A helical minibinder against a DUF6514 family protein

The starting design is a helical minibinder of 93 residues that rests its second, third and fourth helices against a DUF6514 family protein from Evtepia sp., largely on the target's loops.

Target sequence: MRKLLLGEADLTEWAGDPLTCRYQLLVRTTPPPVCCESYGISVEIVQTGEREEVWDLTVRPDRIQELAEQLIGGGVTPCSLRDIVEDWL

Starting binder sequence: SEELEIERKLLEDIRRLLEENEGKWNEKDRLAAELLLYAGETVKNTLNKINVLLEIIEAWEEISENPEVLDMIEEIRRKIREAREEVKRIRRQ

Computed backbone of the complex, before any changes:
């Protein structure tokens, strides 16, 4: 089980306070003999520690890369993550 | 709940289809079936599980060359897609 930094998005919060979303790849591995990886996403607001994680979204590296680019580009927050993922699935 | 019952029925149907066709498998088919069952046991979120099962089935189709195994794979795919639509419908209510 691993977490890898994917990127960050800097957002302006209403009232001017900085808001930084940190995005991580979540990796879970199937035990031998199959040895497959599944990928998920974690989003955290650095300033508050608010976090949401969704494990086991896809076994395809290309799909999780596309999702990560969309989440970072859109500045997706922890509270929005599950709804966006459900639409993406 | 309704989602858990849909999931339970899907996994039961997958297990039955795997058992009915096991005699037709080569070693690659056996590994793909093991992965499918493992995902069904260990992925927690129902929609995530359904998506992962679908991806495994699609990868299995690419590696299998036996028409009888391909027929089994297509039936499993159909059941996965049906379950996905039922779960999505429930979540939108």
């Amino acid at each position: 089980m691993r977490k890898l930094l994917l990127g960050e998005a800097d957002l302006t919060e209403w009232a001017g306070d900085p808001l930084t979303c940190r995005y991580q790849l979540l990796v879970r591995t199937t035990p031998p003999p199959v040895c497959c990886e599944s990928y998920g996403i974690s989003v955290e607001i650095v300033q508050t520690g608010e976090r949401e994680e969704v494990w086991d979204l896809t076994v395809r590296p290309d799909r999780i890369q596309e999702l990560a680019e969309q989440l970072i580009g859109g500045g997706v927050t922890p509270c929005s993550l599950r709804d966006i993922v459900e639409d993406w699935l | 709940s309704e989602e858990l019952e849909i999931e339970r029925k899907l996994l039961e149907d997958i297990r039955r289809l795997l058992e009915e066709n096991e005699g037709k498998w080569n070693e690659k088919d056996r590994l793909a079936a093991e992965l499918l069952l493992y995902a069904g046991e260990t992925v927690k979120n129902t929609l995530n599980k359904i998506n992962v099962l679908l991806e495994i089935i699609e990868a299995w189709e690419e590696i299998s060359e036996n028409p009888e195994v391909l027929d089994m794979i297509e039936e499993i795919r159909r059941k996965i897609r049906e379950a996905r639509e039922e779960v999505k419908r429930i979540r939108r209510q």

On the binder's second helix, L35 lies against target V34 and C36, Y38 covers target T30 and P31, and T42 hydrogen-bonds to target R28. V43, in the following loop, meets target D56. The third helix runs N48, N51 and E55 along the target stretch from W55 to R63, and the fourth brings K88 to target L89 and R91 to target E86.

All structures and outcomes here come from computational prediction and assessment of the interface, not from measurement. Each step makes one or more swaps in the template, meaning the best design so far.

The first step swaps N to L at position 51, on the binder's third helix, and computed binding goes down sharply. The asparagine hydrogen-bonds to target R63 and the backbone of target L57, and touches target L89. Leucine is similar in size, but its side chain can form neither bond. That may explain the drop, although the variant cannot be placed reliably on the target.

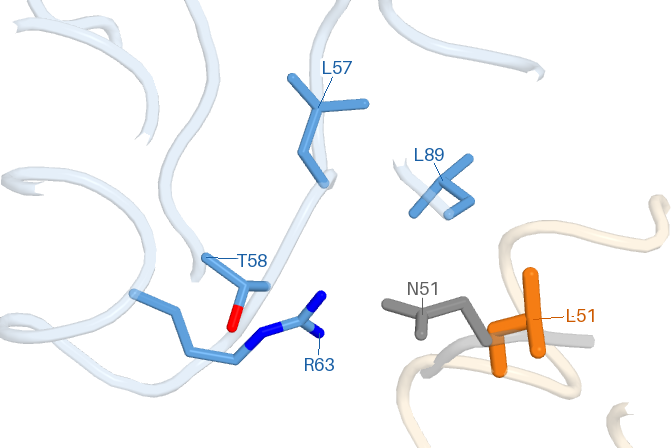
N to L at binder position 51, with the old side chain in gray, the new one in orange, and target L57, T58, R63 and L89 in blue. The close-ups each come from a single predicted structure, whose polar contacts are dashed; the text goes by what most predictions agree on, which may be fewer bonds.

With L to I at position 47, on the same helix, the design underperforms in silico by a wide margin. The leucine only grazes target E86 and L89, and the isoleucine variant has no dependable binding arrangement. Such light contacts do not explain so large an effect, though isoleucine's branch next to the backbone generally suits a helix less well.

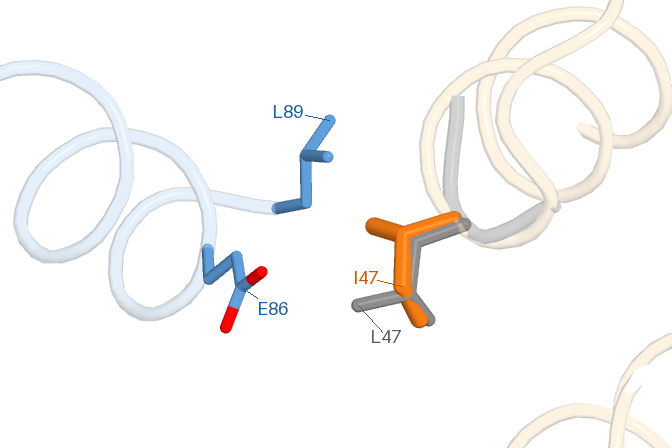
L to I at position 47, overlaid on the template's pose beside target E86 and L89.

Swapping Y to D at position 38, on the second helix, sends computed binding far down. Tyrosine lays a broad ring against target T30 and P31, and aromatic rings pair well with proline. The short, charged aspartate probably cannot replace that surface, and the prediction is unsure where this variant sits.

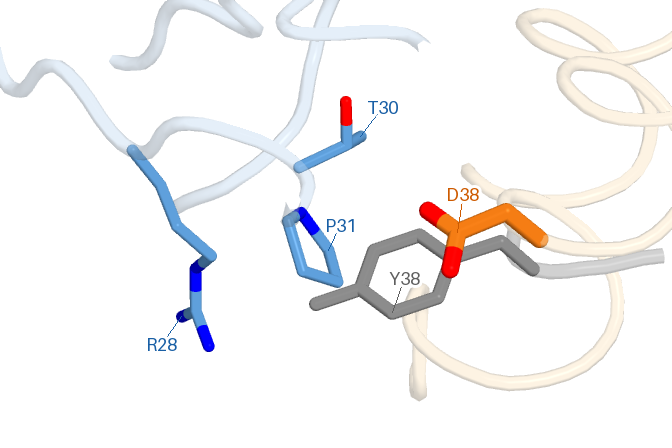
Y to D at position 38, with target R28, T30 and P31.

On the fourth helix, K to V at position 88 greatly underperforms the template in silico. The lysine donates a hydrogen bond to the backbone of target L89, whereas the variant yields no trustworthy complex. A plausible reason is that valine's side chain has neither the reach nor a donor group.

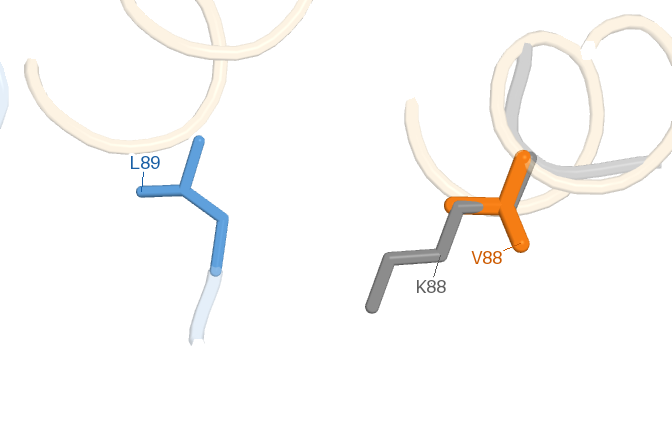
K to V at position 88, superimposed on the template's pose near target L89.

The next swap is N to D at position 45, in the loop between the binder's second and third helices, and computed binding goes up sharply. The asparagine only brushes target R82, the aspartate has no lasting contact with the target, and binder N48 stops resting on target D56. These contacts do not account for the gain. The negative charge might favor the nearby arginine at a distance, or steady the start of the third helix. This design becomes the template.

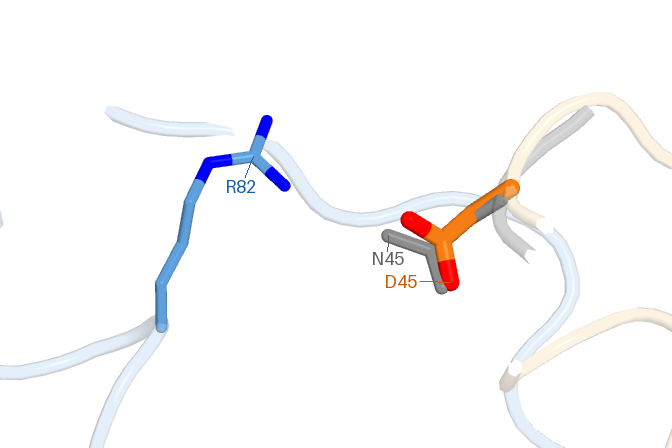
N to D at position 45, with target R82.

A swap of Y to A at position 38 heavily underperforms the new template in silico. Alanine still touches target T30 but no longer reaches P31. Binder L31 also loses its contact with target P33, and binder T42 its hydrogen bond to target R28, while binder N48 and V52 gain contacts with target D56 and V59, respectively. Together with the aspartate result, this suggests that the large ring helps seat the second helix.

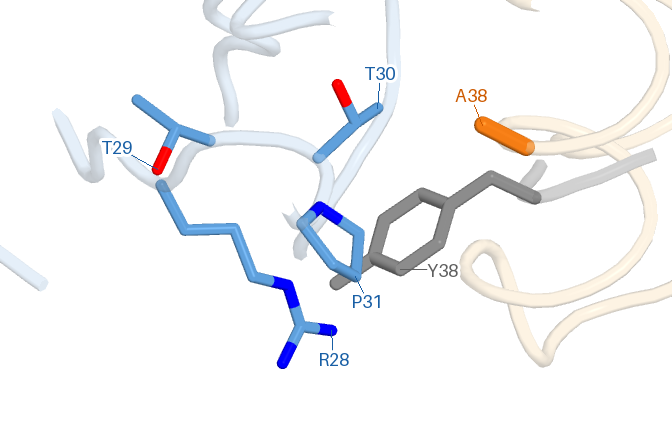
Y to A at position 38, with target R28, T29, T30 and P31.

With K to I at position 88, computed binding goes down steeply. No reliable arrangement emerges for the variant. Isoleucine is larger than valine but just as unable to supply lysine's hydrogen bond to the backbone of target L89, so both results point toward a long, polar side chain here.

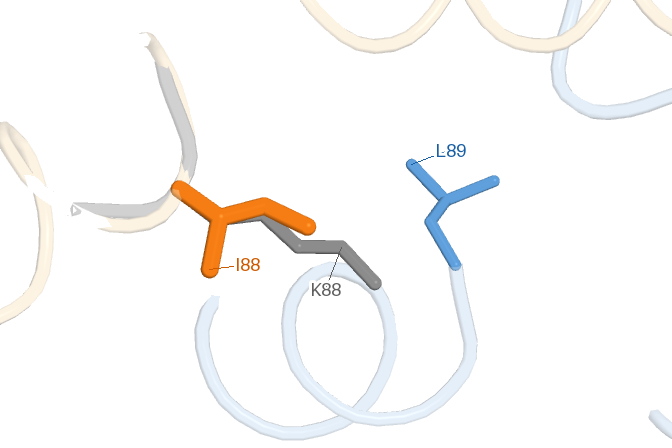
K to I at position 88, overlaid on the template's pose next to target L89.

In the binder's loop, V to A at position 43 underperforms badly in silico. Valine rests on target D56, while alanine only skims D56 and R28. The neighbors rearrange: the backbones of binder E41 and T42 gain hydrogen bonds to target R28, and binder Y38 trades target T30 for P33. Binder L31 loses target P33, and binder L35 loses target C36. Valine's bulk may act as a spacer that keeps the adjoining helix in register.

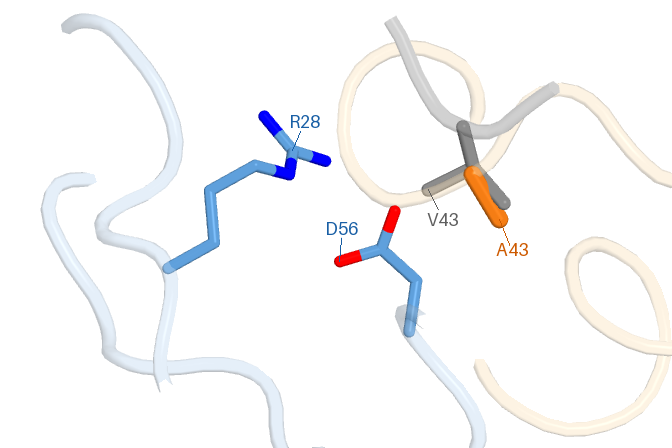
V to A at position 43, with target R28 and D56.

The swap of L to H at position 35, on the second helix, outperforms the template in silico. Leucine at this stage touches target T30, V34 and C36, and histidine keeps V34 and C36. Elsewhere, binder N51 loses its hydrogen bond to the backbone of target L57. The contacts offer no clear cause, though a flat, more polar ring may suit this target loop. H35 is carried forward with D45.

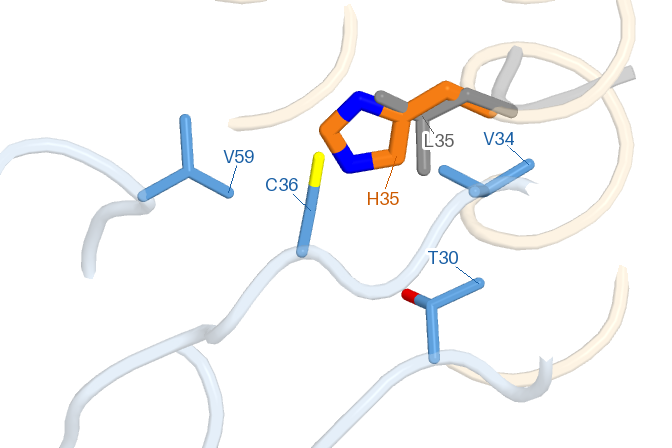
L to H at position 35, with target T30, V34, C36 and V59.

The next step combines Y to L at position 38, T to Q at position 42 and E to N at position 55, and computed binding goes far down. In the template, Y38 and T42 both hydrogen-bond to target R28, and Y38 covers target T30 and P31. Binder E55 lies along target T58, V59 and R60, hydrogen-bonds to T58 and the V59 backbone, and forms a salt bridge with target R63. A shorter, neutral asparagine is unlikely to sustain that network, but the variant has no credible placement and the loss cannot be assigned to any one swap.

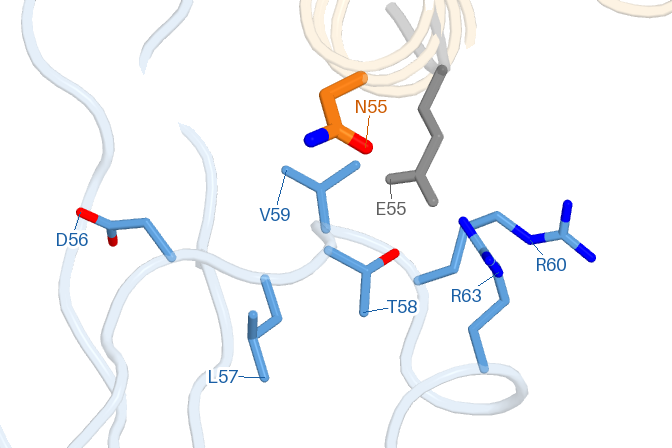
E to N at position 55, with target D56 through R60 and R63.

When V to A at position 43 is repeated on the template carrying H35, it again underperforms by a large margin in silico. This time the prediction does not settle on a complex. Trimming the side chain that meets target D56 is costly in both backgrounds, which supports a role for its bulk.

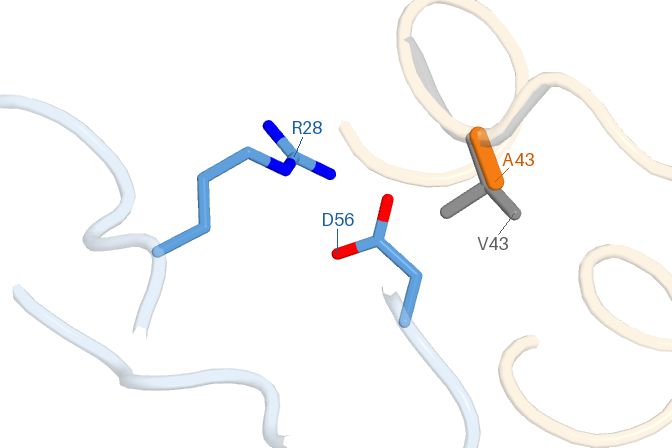
V to A at position 43, superimposed on the template's pose with target R28 and D56.

After a swap of L to M at position 47, computed binding goes down a long way. In this template the leucine sits against target L89, while the methionine variant cannot be positioned with confidence. Methionine and isoleucine are both hydrophobic, so leucine's particular shape seems to matter as well as its nonpolar character.

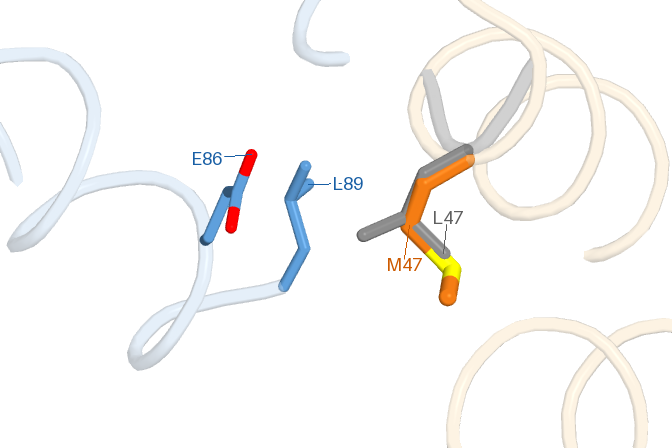
L to M at position 47, overlaid on the template's pose with target E86 and L89.

A design with R to A at position 91, on the fourth helix, strongly underperforms in silico. Arginine lies against target E86 and forms a salt bridge with it. Alanine has neither the length nor the charge to do so, and the variant's placement is uncertain. The ion pair probably secures this end of the interface.

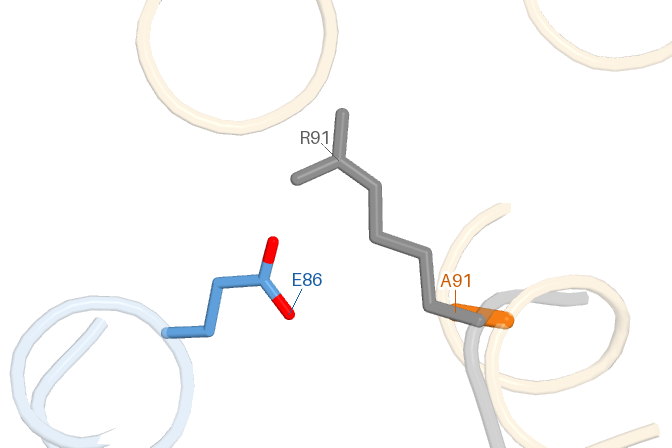
R to A at position 91, set onto the template's pose beside target E86.

Swapping L to K at position 47 brings computed binding down sharply. Lysine keeps the contact with target L89 and adds packing, a salt bridge and a backbone hydrogen bond at target E86. However, binder R84 and K88 both lose their hydrogen bonds to the backbone of target L89. The added contacts seem to come at the neighbors' expense, and as with isoleucine and methionine, the site appears to prefer leucine's shape.

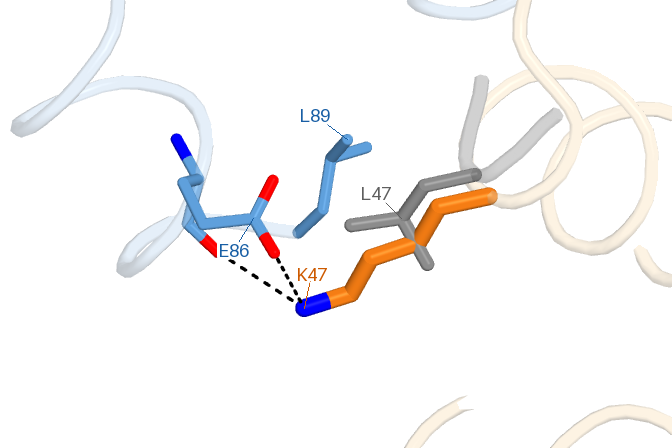
L to K at position 47, with target E86 and L89.

The swap of N to T at position 51 underperforms in silico. Both residues touch target L89, and binder V52 gains a contact with target T58, so no lost interaction explains the result. The penalty is milder than for leucine, though on a different template. Asparagine's combination of polarity and shape may fit better than either replacement.

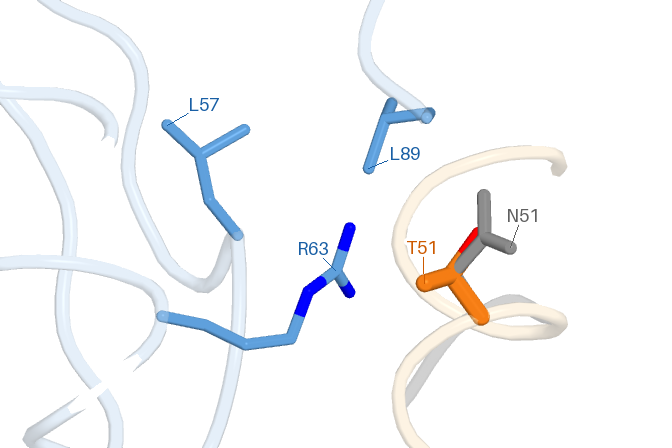
N to T at position 51, with target L57, R63 and L89.

With N to Q at position 48, E to A at position 62 and R to K at position 77 together, computed binding goes up. Binder N48 hydrogen-bonds to the backbone of target W55. Glutamine, one methylene longer, bonds to the backbones of both W55 and D56 and leans on target L57 and L89. Binder E34 also gains a contact with target V34, while binder N51 loses target L89. Positions 62 and 77 have no persistent target contact before or after, making Q48 the likeliest contributor, but no variant isolates it. All three swaps enter the template.

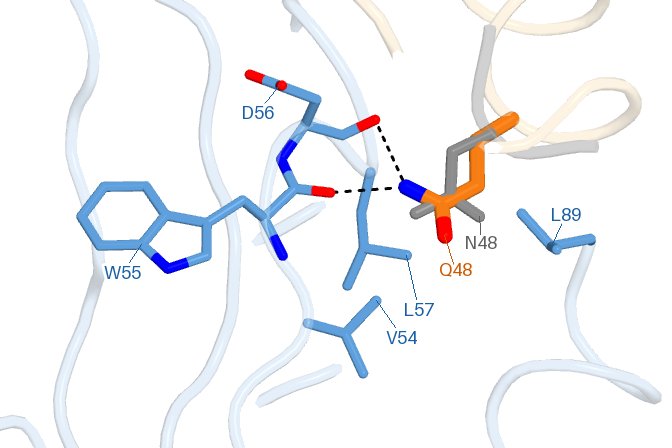
N to Q at position 48, with target V54, W55, D56, L57 and L89.

On the second helix, L to A at position 31 underperforms the template in silico. Leucine rests on the ring of target P33, whereas alanine makes only glancing contact with target V34. The shorter side chain probably gives up a useful hydrophobic patch.

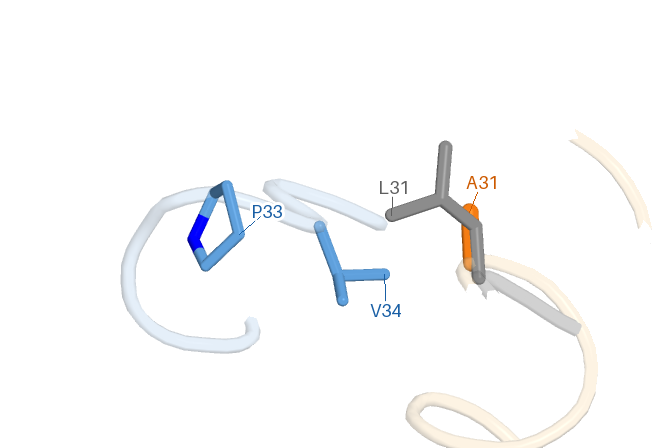
L to A at position 31, with target P33 and V34.

A step joining Y to R at position 38, V to H at position 52 and R to Q at position 84 drives computed binding far down. Arginine keeps none of the tyrosine's contacts with target R28, T30 and P31, and binder L31, E34 and H35 lose target P33, V34 and C36, respectively. Where their predecessors made only faint contact, H52 lies against target D56 and Q84 bonds to the backbone of target L89. Binder L47 also gains target E86, and binder N51 regains target L57 and L89. The loosened second helix may outweigh these gains, in keeping with the other swaps at position 38, but the three effects cannot be separated.

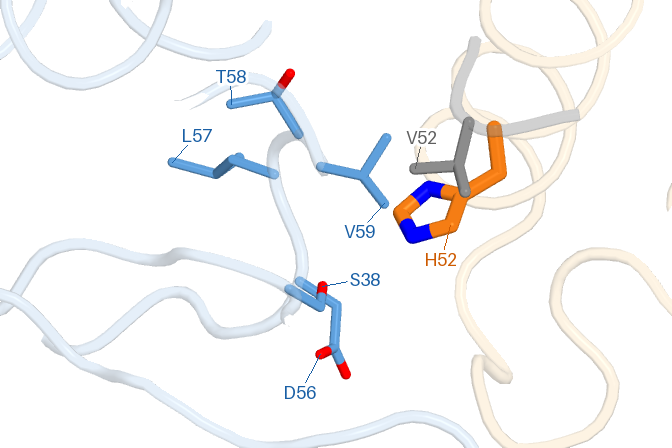
V to H at position 52, with target S38 and D56 through V59.

The best design overall carries L to H at position 35, N to D at position 45, N to Q at position 48, E to A at position 62 and R to K at position 77. It far outperforms the starting design in silico, and its interface is predicted with confidence.

Final binder sequence: SEELEIERKLLEDIRRLLEENEGKWNEKDRLAAEHLLYAGETVKDTLQKINVLLEIIEAWEAISENPEVLDMIEEIKRKIREAREEVKRIRRQ

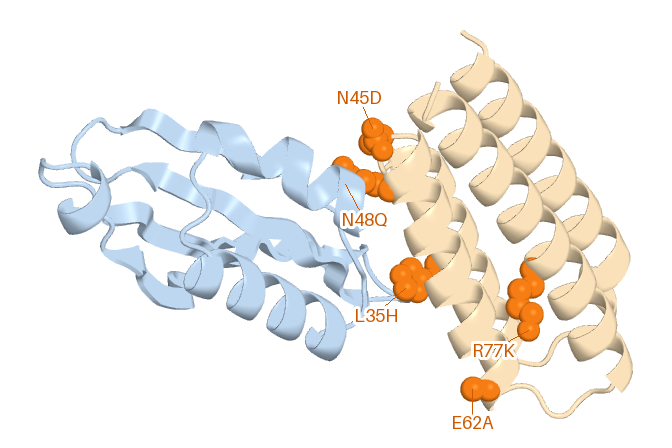
The whole final complex, with the target in pale blue, the binder in pale orange and the side chains that differ from the start as orange spheres.

Along the target stretch from R28 to C36, the predictions favor substantial side chains on the binder's second helix: leucine at 31 against target P33, histidine at 35 against target V34 and C36, and especially tyrosine at 38, which covers target T30 and P31 and joins binder T42 in bonding to target R28. In the binder's loop they favor valine at 43 against target D56, and aspartate at 45, whose large benefit comes without a steady contact.

From target W55 to R63, the favored design presents polar side chains that can reach the backbone: glutamine at 48 and glutamate at 55, the latter also pairing with target R63. Neither position is varied alone. Asparagine is preferred at binder position 51. Around target E86 and L89, the predictions favor leucine at 47, a long hydrogen-bond donor such as lysine at 88, and a positively charged arginine at 91.

The predictions argue against shrinking binder positions 31, 38, 43 or 91, placing branched hydrophobic residues at 51 or 88, and replacing leucine at 47 even with a close relative. They also disfavor variants that gain contacts while losing the tyrosine's seat on the target or the hydrogen bonds to the backbone of target L89.